A binder for this site on an oomycete glutathione S-transferase has to satisfy two kinds of chemistry at once. Helices rich in methionine and aliphatic side chains form an oily surface, while the surrounding loops and helical edges present aromatic rings, exposed backbone and positive charges. Covering the first must not leave the polar groups of the second without partners. All structures and binding effects described here are computed predictions, not measurements.

Target sequence: MAHLPFSSLLAMPQLKLTYFTHPGRAEITRLAFTAAGISFEDERVTNFPALKPTLPLGQLPVLTVDGAEYPQSMAIARYAARVGGFYPSDPLQALKVDMVVDTLQDLAGPIMEIMMRTPDEKEKAEKTKVVEETTLPRVFGFIESRIEGKFLLGEELSLADLYVFNIHSYVVLRLFPTYDFSAYPKIAAIVGHVKLLPRIAAYIAKKP

Starting minibinder sequence: SGEEELKLDIDELYRYHEAVKDAGEDPNFVVTVADEDDEENGPTLKLSLKQLEDLVTFMANMGGNRYVFFIRQVPK

Structure prediction before any mutation:
């Protein structure tokens, strides 16, 4: 108690997130800062060719913290979650968060196969159906089985819950719009709870 | 093949797509998508502007950093 003076709680660094206008790899960090009520400069890039050679890895997003630049979207997201109070310090609890985040990333391979290696529309529809019948149940069935309460870890919001919302909103609804989530009531509840967080709701309402 | 092939990462590809769209152009594209560690072995697709948008949007969200894109414009 005594070693956390108000000045350390009020001395948030100057934060700037640099990315393009669309959600992409920056959205999870925007959600984390927003849910936490942390102010940040949301720098939207308009001249990427001029900017690219100045970037640490030539890539976006970049988080600038008191003038120092940090790349790597998920490292940035975990930083935002830590300062926002959404990433646990306990190693086992952190493992549970990362387990869900990493499991959601397993969606990428099958979707890339459809998008990149399947030019025939009939075959694309067939592969999409296979993903809906196998990959989505495996990924979401597993995550559903591991949700401990209102959120993944019980009553407290974590980065995993924000990422579930992010993937649902920008991958699942876009690519599998008729997929029935009634088999995953806890996941559906997390999406609803995140959507109704006051700061998240305001952020969603402002999006172009 | 009429135009010079560009080698782009996902961030450059996103900006390239926006520039073509903002110019009011509507070409087709020949795109090879390769793992950055295996640039010789990637599928090649012919994409419309809309299909390129869908590819870029997905890959900007999930794992696109590990890929390089060899792209050129072609007539419709």
């Amino acid at each position: 108690m005594a070693h956390l003076p108000f000045s350390s709680l009020l001395a948030m660094p100057q934060l700037k997130l640099t990315y393009f206008t669309h959600p992409g790899r920056a959205e999870i960090t925007r959600l984390a800062f927003t849910a936490a009520g942390i102010s940040f400069e949301d720098e939207r890039v308009t001249n990427f060719p001029a900017l690219k050679p100045t970037l640490p890895l030539g890539q976006l997003p970049v988080l600038t913290v008191d003038g120092a630049e940090y790349p790597q979207s998920m490292a940035i997201a975990r930083y935002a979650a830590r300062v926002g109070g959404f990433y646990p310090s306990d190693p086992l609890q952190a493992l549970k968060v990362d387990m869900v985040v990493d499991t959601l990333q397993d969606l990428a391979g099958p979707i890339m196969e459809i998008m990149m290696r399947t030019p025939d529309e009939k075959e694309k529809a067939e592969k999409t159906k296979v993903v809906e019948e196998t990959t989505l149940p495996r990924v979401f069935g597993f995550i559903e089985s591991r949700i401990e309460g209102k959120f993944l870890l019980g009553e407290e919001l974590s980065l995993a819950d924000l990422y579930v919302f992010n993937i649902h909103s920008y991958v699942v609804l876009r690519l599998f719009p008729t997929y029935d989530f009634s088999a995953y009531p806890k996941i559906a509840a997390i999406v609803g709870h995140v959507k109704l967080l006051p700061r998240i709701a305001a952020y969603i309402a402002k999006k172009p | 093949s009429g135009e010079e092939e560009l080698k782009l990462d996902i961030d450059e590809l996103y900006r390239y797509h926006e520039a073509v769209k903002d110019a009011g152009e509507d070409p087709n594209f020949v795109v090879t998508v390769a793992d950055e560690d295996d640039e010789e072995n990637g599928p090649t697709l012919k994409l419309s502007l809309k299909q390129l948008e869908d590819l870029v949007t997905f890959m900007a969200n999930m794992g696109g950093n590990r890929y390089v894109f060899f792209i050129r414009q072609v007539p419709k």

Initially, the binder's second helix lays Phe58 and Met62 against the oily surface, and its Asp9, Asp11 and Asp54 pair with target Lys52, Arg25 and Arg174, respectively. Each round mutates the best design so far, called the reference, and is judged against it.

## Round 1: P43T

P43T, in the binder's third strand, is predicted to improve binding greatly. Proline rests on target Arg117, whereas threonine also reaches Met116 and Pro119. Threonine suits an extended strand and restores a backbone NH, which may help seat this segment against the target loop. The variant becomes the reference.

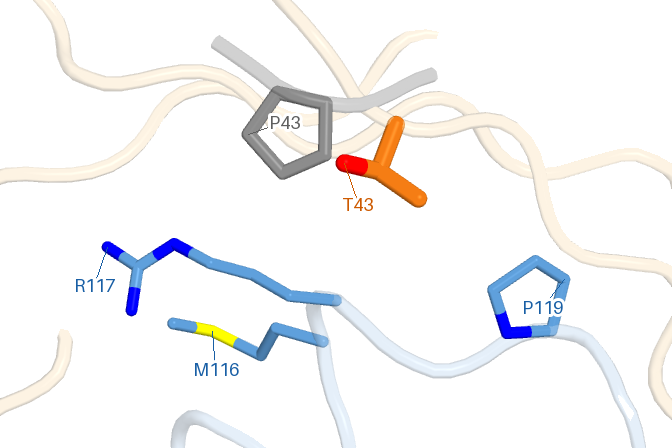
P43T beside target Met116, Arg117 and Pro119, with the old side chain gray, the new one orange and target residues blue. Each close-up shows one of several predicted models, with close polar atoms joined by dashes; the text goes by what most predictions agree on, which may be fewer bonds.

## Round 2: Y14V, D54E and L55A

Predicted binding is stronger with Y14V, D54E and L55A, and all three are carried forward. In the binder's first helix, Val14 keeps tyrosine's contact with target His22 and adds Phe20. In the second, Glu54 preserves the salt bridge to target Arg174, while Ala55 only grazes target Met115, against which leucine packs. This round alone cannot apportion the credit.

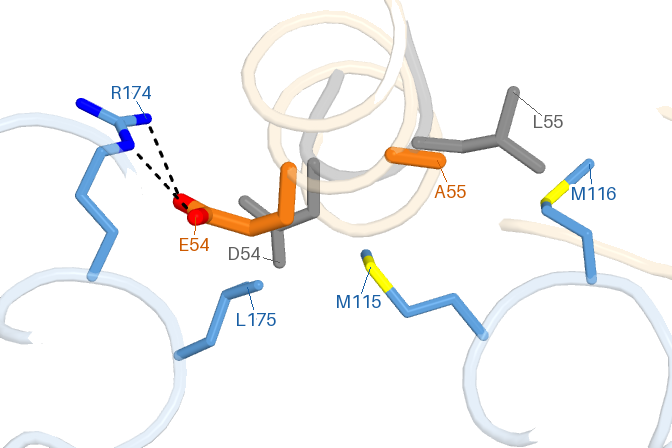
D54E and L55A with target Met115, Met116, Arg174 and Leu175.

## Round 3: V14Y

The reversion V14Y is predicted to impair binding. Tyrosine still meets target His22 but gives up Phe20, suggesting that a compact, branched side chain fits better against these rings. This isolates a contribution from binder Val14, which stays.

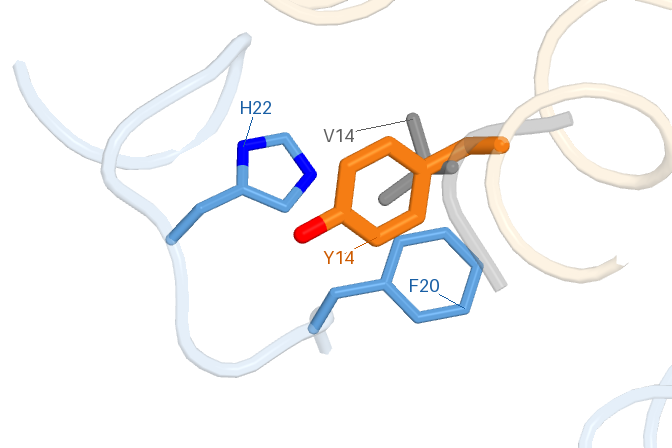
V14Y next to target Phe20 and His22.

## Round 4: A60I

A60I, in the second helix, leaves predicted binding about the same. Isoleucine retains the backbone-to-backbone hydrogen bond with target Arg25, touches His22 and Gly24, and bonds through its backbone to Tyr19. However, the binder shifts, and its Asp9 and Asp11 lose their salt bridges. Gains and losses may cancel, and alanine is kept.

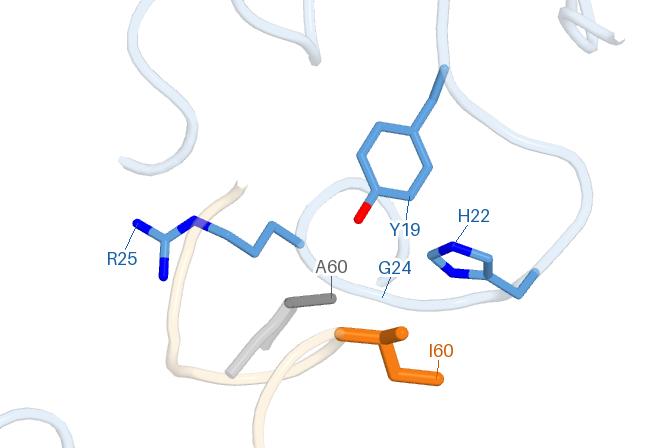
A60I among target Tyr19, His22, Gly24 and Arg25.

## Round 5: E18R, E54D and V56L

Together, E18R, E54D and V56L are predicted to be harmless but bring no benefit, so the reference stands. Binder positions 18 and 56 go from marginal contact to nothing persistent. As the binder shifts, its Asp54 lies against target Met115 and Leu175 instead of pairing with Arg174, so that salt bridge appears replaceable.

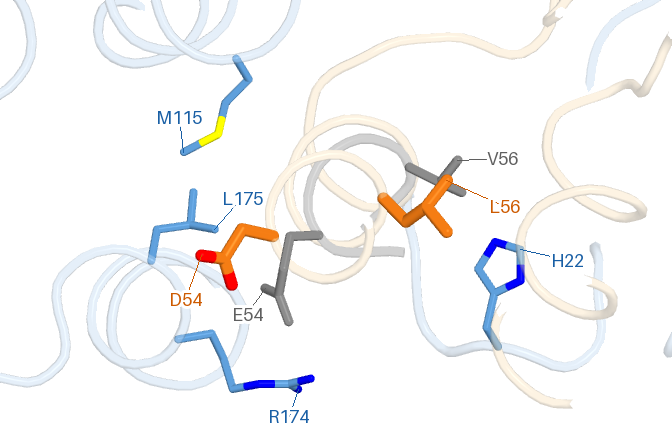
E54D and V56L with target His22, Met115, Arg174 and Leu175.

## Round 6: E18D, N41Y and M62Q

With E18D, N41Y and M62Q, predicted binding is far weaker, and none is kept. Binder Met62 nestles against target Gln105, Leu107, Ala108 and Ile167, but glutamine only skims this patch. Binder Tyr41 loses asparagine's backbone hydrogen bond to target Arg117, while binder position 18 remains peripheral. A polar amide in a largely nonpolar pocket is a plausible cause, though its effect is not isolated.

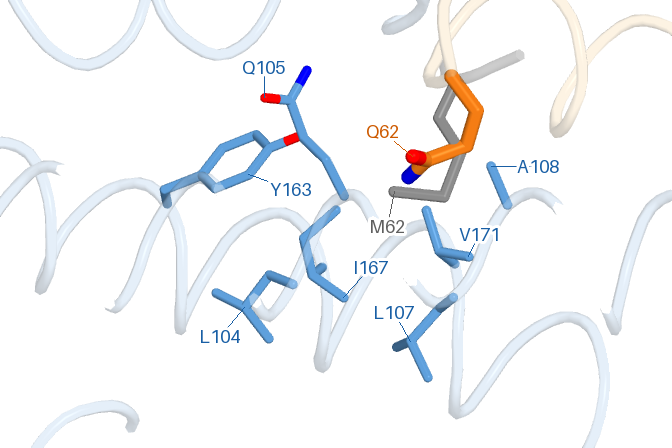
M62Q amid target residues including Gln105, Leu107, Ala108 and Ile167.

## Round 7: T57I

T57I makes no appreciable difference to predicted binding. Both side chains lean from the second helix onto target Arg174, and isoleucine also reaches His22. The hydroxyl therefore seems dispensable, although the reference retains threonine.

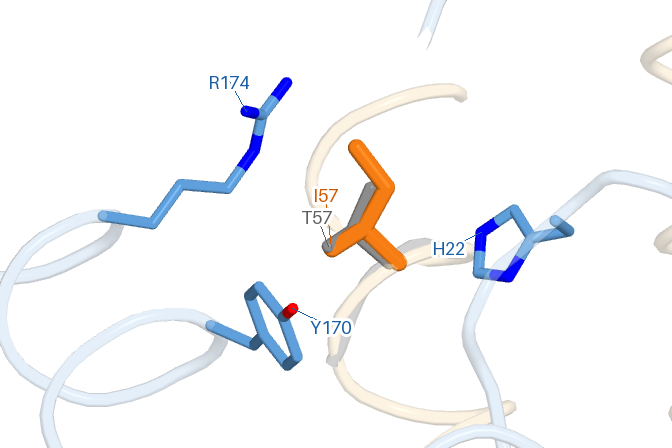
T57I near target His22, Tyr170 and Arg174.

## Round 8: T43I

T43I is predicted to be harmful and is set aside. Isoleucine touches target Arg117 and Pro119 just as threonine does, but binder Val33 and Asn41 lose their backbone hydrogen bonds to that arginine. Branching alone is evidently insufficient, and the larger, nonpolar group may disturb the neighboring polar contacts.

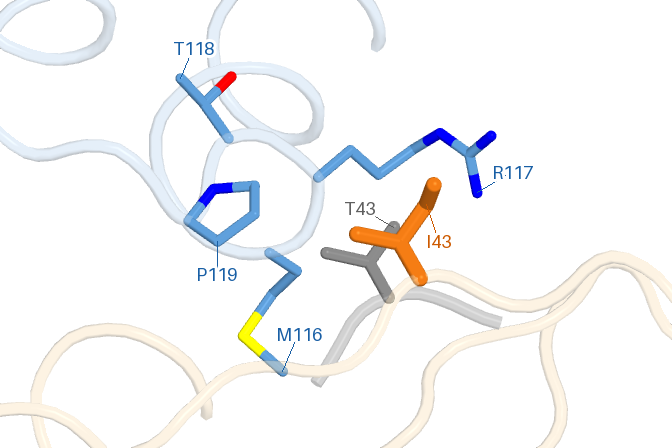
T43I against target Met116, Arg117, Thr118 and Pro119.

## Round 9: E53S

Predicted binding is essentially unchanged by E53S, which is not adopted. This second-helix glutamate only brushes target Arg174, and serine makes no lasting contact. An acid that is merely near an arginine appears to contribute little.

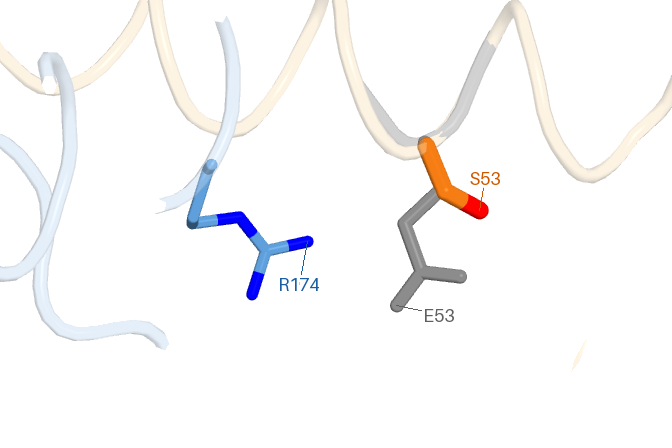
E53S and target Arg174.

## Round 10: N61D

N61D, also in the second helix, is predicted to impair binding, so asparagine remains. Asparagine sits loosely by target Gly24, Arg25 and Val171, whereas aspartate bonds to the Gly24 backbone and presses on Val171. These closer contacts do not explain the result, although the cost of stripping water from a charge might.

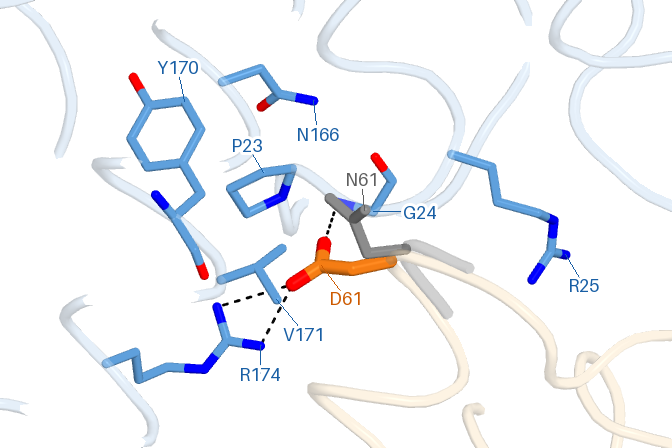
N61D with nearby target residues, including Gly24, Arg25 and Val171.

## Round 11: T43S, E54Y and T57I

The combination of T43S, E54Y and T57I is predicted to be very harmful and is discarded. Binder Ser43, lacking threonine's methyl group, keeps target Arg117 but loses Pro119. Binder Tyr54 exchanges the salt bridge with target Arg174 for contact with Leu175, and binder Ile57 scarcely reaches that arginine. Since T57I alone is neutral, suspicion falls on the other two mutations or on their interplay with it.

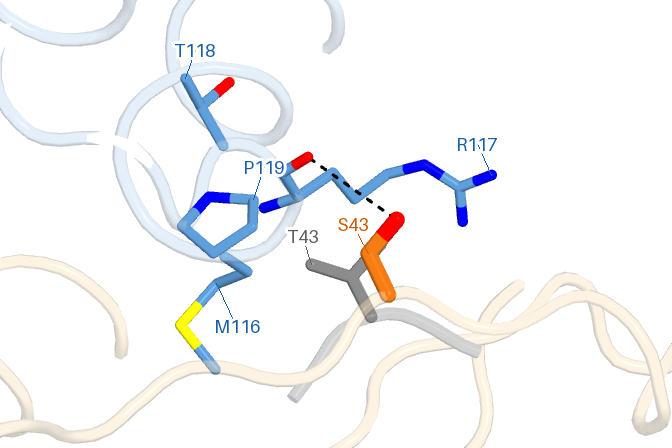
T43S alongside target Met116, Arg117, Thr118 and Pro119.

## Round 12: M62W

Predicted binding is weaker with M62W, and methionine stays. Tryptophan keeps methionine's partners, adds target Val171 and hydrogen-bonds to Tyr163. Elsewhere, binder Asn41, Leu47 and Phe58 lose contacts with target Arg117, Met116 and Val171, respectively. The rigid indole may fill the pocket at the expense of the wider fit.

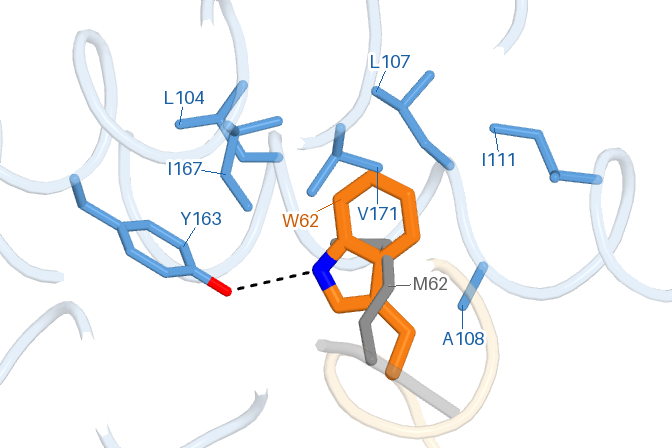
M62W surrounded by target residues including Leu107, Tyr163, Ile167 and Val171.

## Round 13: I10Q

I10Q, in the first helix, is predicted to impair binding and is dropped. Either side chain barely reaches target Arg25, so direct contacts offer no explanation. Binder Met59 parts from target Met116, and binder Ala60 loses a hydrogen bond to target Arg25, hinting at an indirect effect on the second helix.

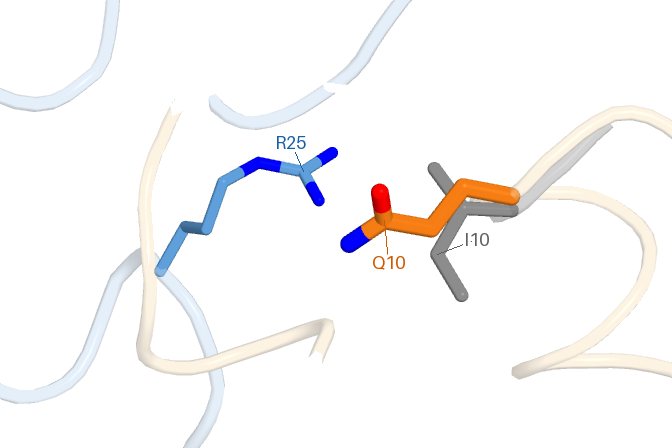
I10Q near target Arg25.

## Round 14: G63M

G63M, in the loop after the second helix, is predicted to be helpful and joins the reference. Glycine hardly meets target Ala108, whereas methionine packs against Met112, probably extending the hydrophobic interface. The binder also shifts: its Asp9 and Asp11 give up their salt bridges, and its Glu36 pairs with target Lys52. The benefit may reflect both changes.

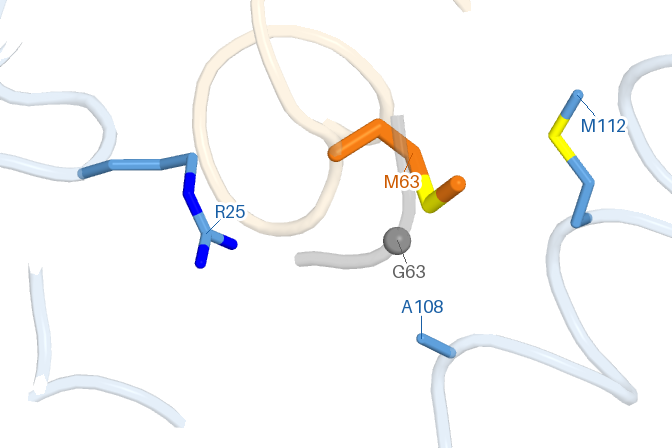
G63M with target Arg25, Ala108 and Met112.

## Round 15: R15T, Q51E and N65V

R15T, Q51E and N65V together weaken predicted binding, leaving the reference in place. Binder Thr15 gains target Phe48 and Pro49, where arginine only grazes Thr46. However, binder Glu51 brings a negative charge close to target Glu121. Binder Val65, in a loop, holds only target Gln59, losing asparagine's contacts with Phe20 and Phe48 and its hydrogen bond to the Leu60 backbone. Repulsion, lost contacts or both could be responsible.

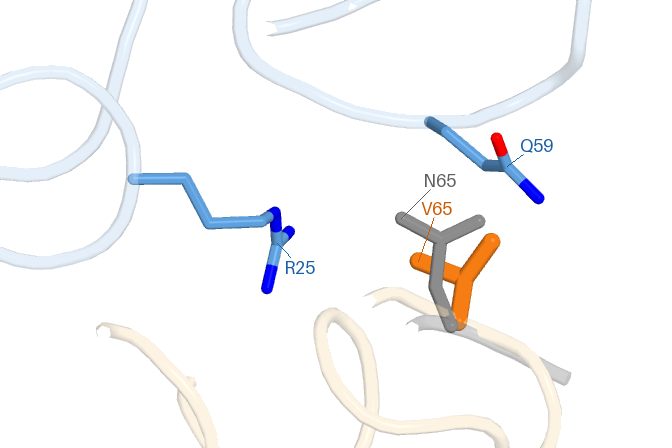
N65V beside target Arg25 and Gln59, with the old binder superimposed on the new pose.

## What the predictions favor

The best design is that of round 14, which carries Y14V, P43T, D54E, L55A and G63M and is predicted to bind far better than the start.

Final sequence: SGEEELKLDIDELVRYHEAVKDAGEDPNFVVTVADEDDEENGTTLKLSLKQLEEAVTFMANMMGNRYVFFIRQVPK

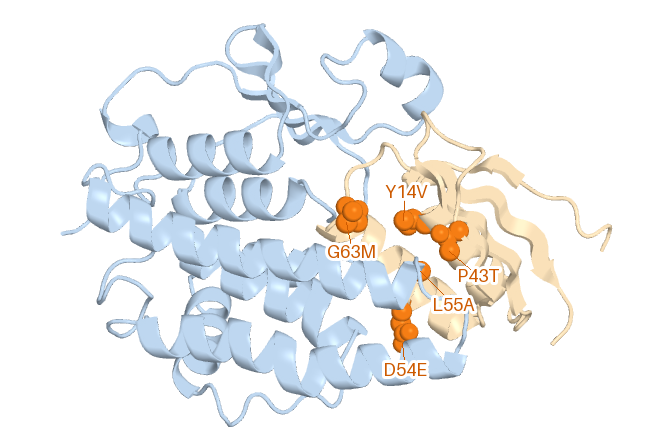
The final complex, with the target pale blue, the binder pale orange and side chains that differ from the start as orange spheres.

In this confidently modelled interface, binder Phe58, Met59, Met62 and Met63 cover the nonpolar surface around target Ala108, Met112 and Met116. The predictions favor flexible, hydrophobic methionine at binder positions 62 and 63, while the case for 58 and 59 rests on contacts alone. Around this core they favor a compact valine at 14, facing target His22, and a small, branched, polar threonine at 43, facing target Arg117 and Pro119. Binder Ala60 and Asn65 supply hydrogen bonds to the target backbone, whereas individual salt bridges appear exchangeable.

On the binder, the predictions disfavor extra bulk at 14, 43 and 62, proline at 43, glutamine at 10 and aspartate at 61. Gln62, Ser43, Tyr54, Glu51 and Val65 also warrant caution, although each is seen only in combination. Added contacts are not enough by themselves, since the favored side chains seem to fit their own patch without unsettling the packing around it.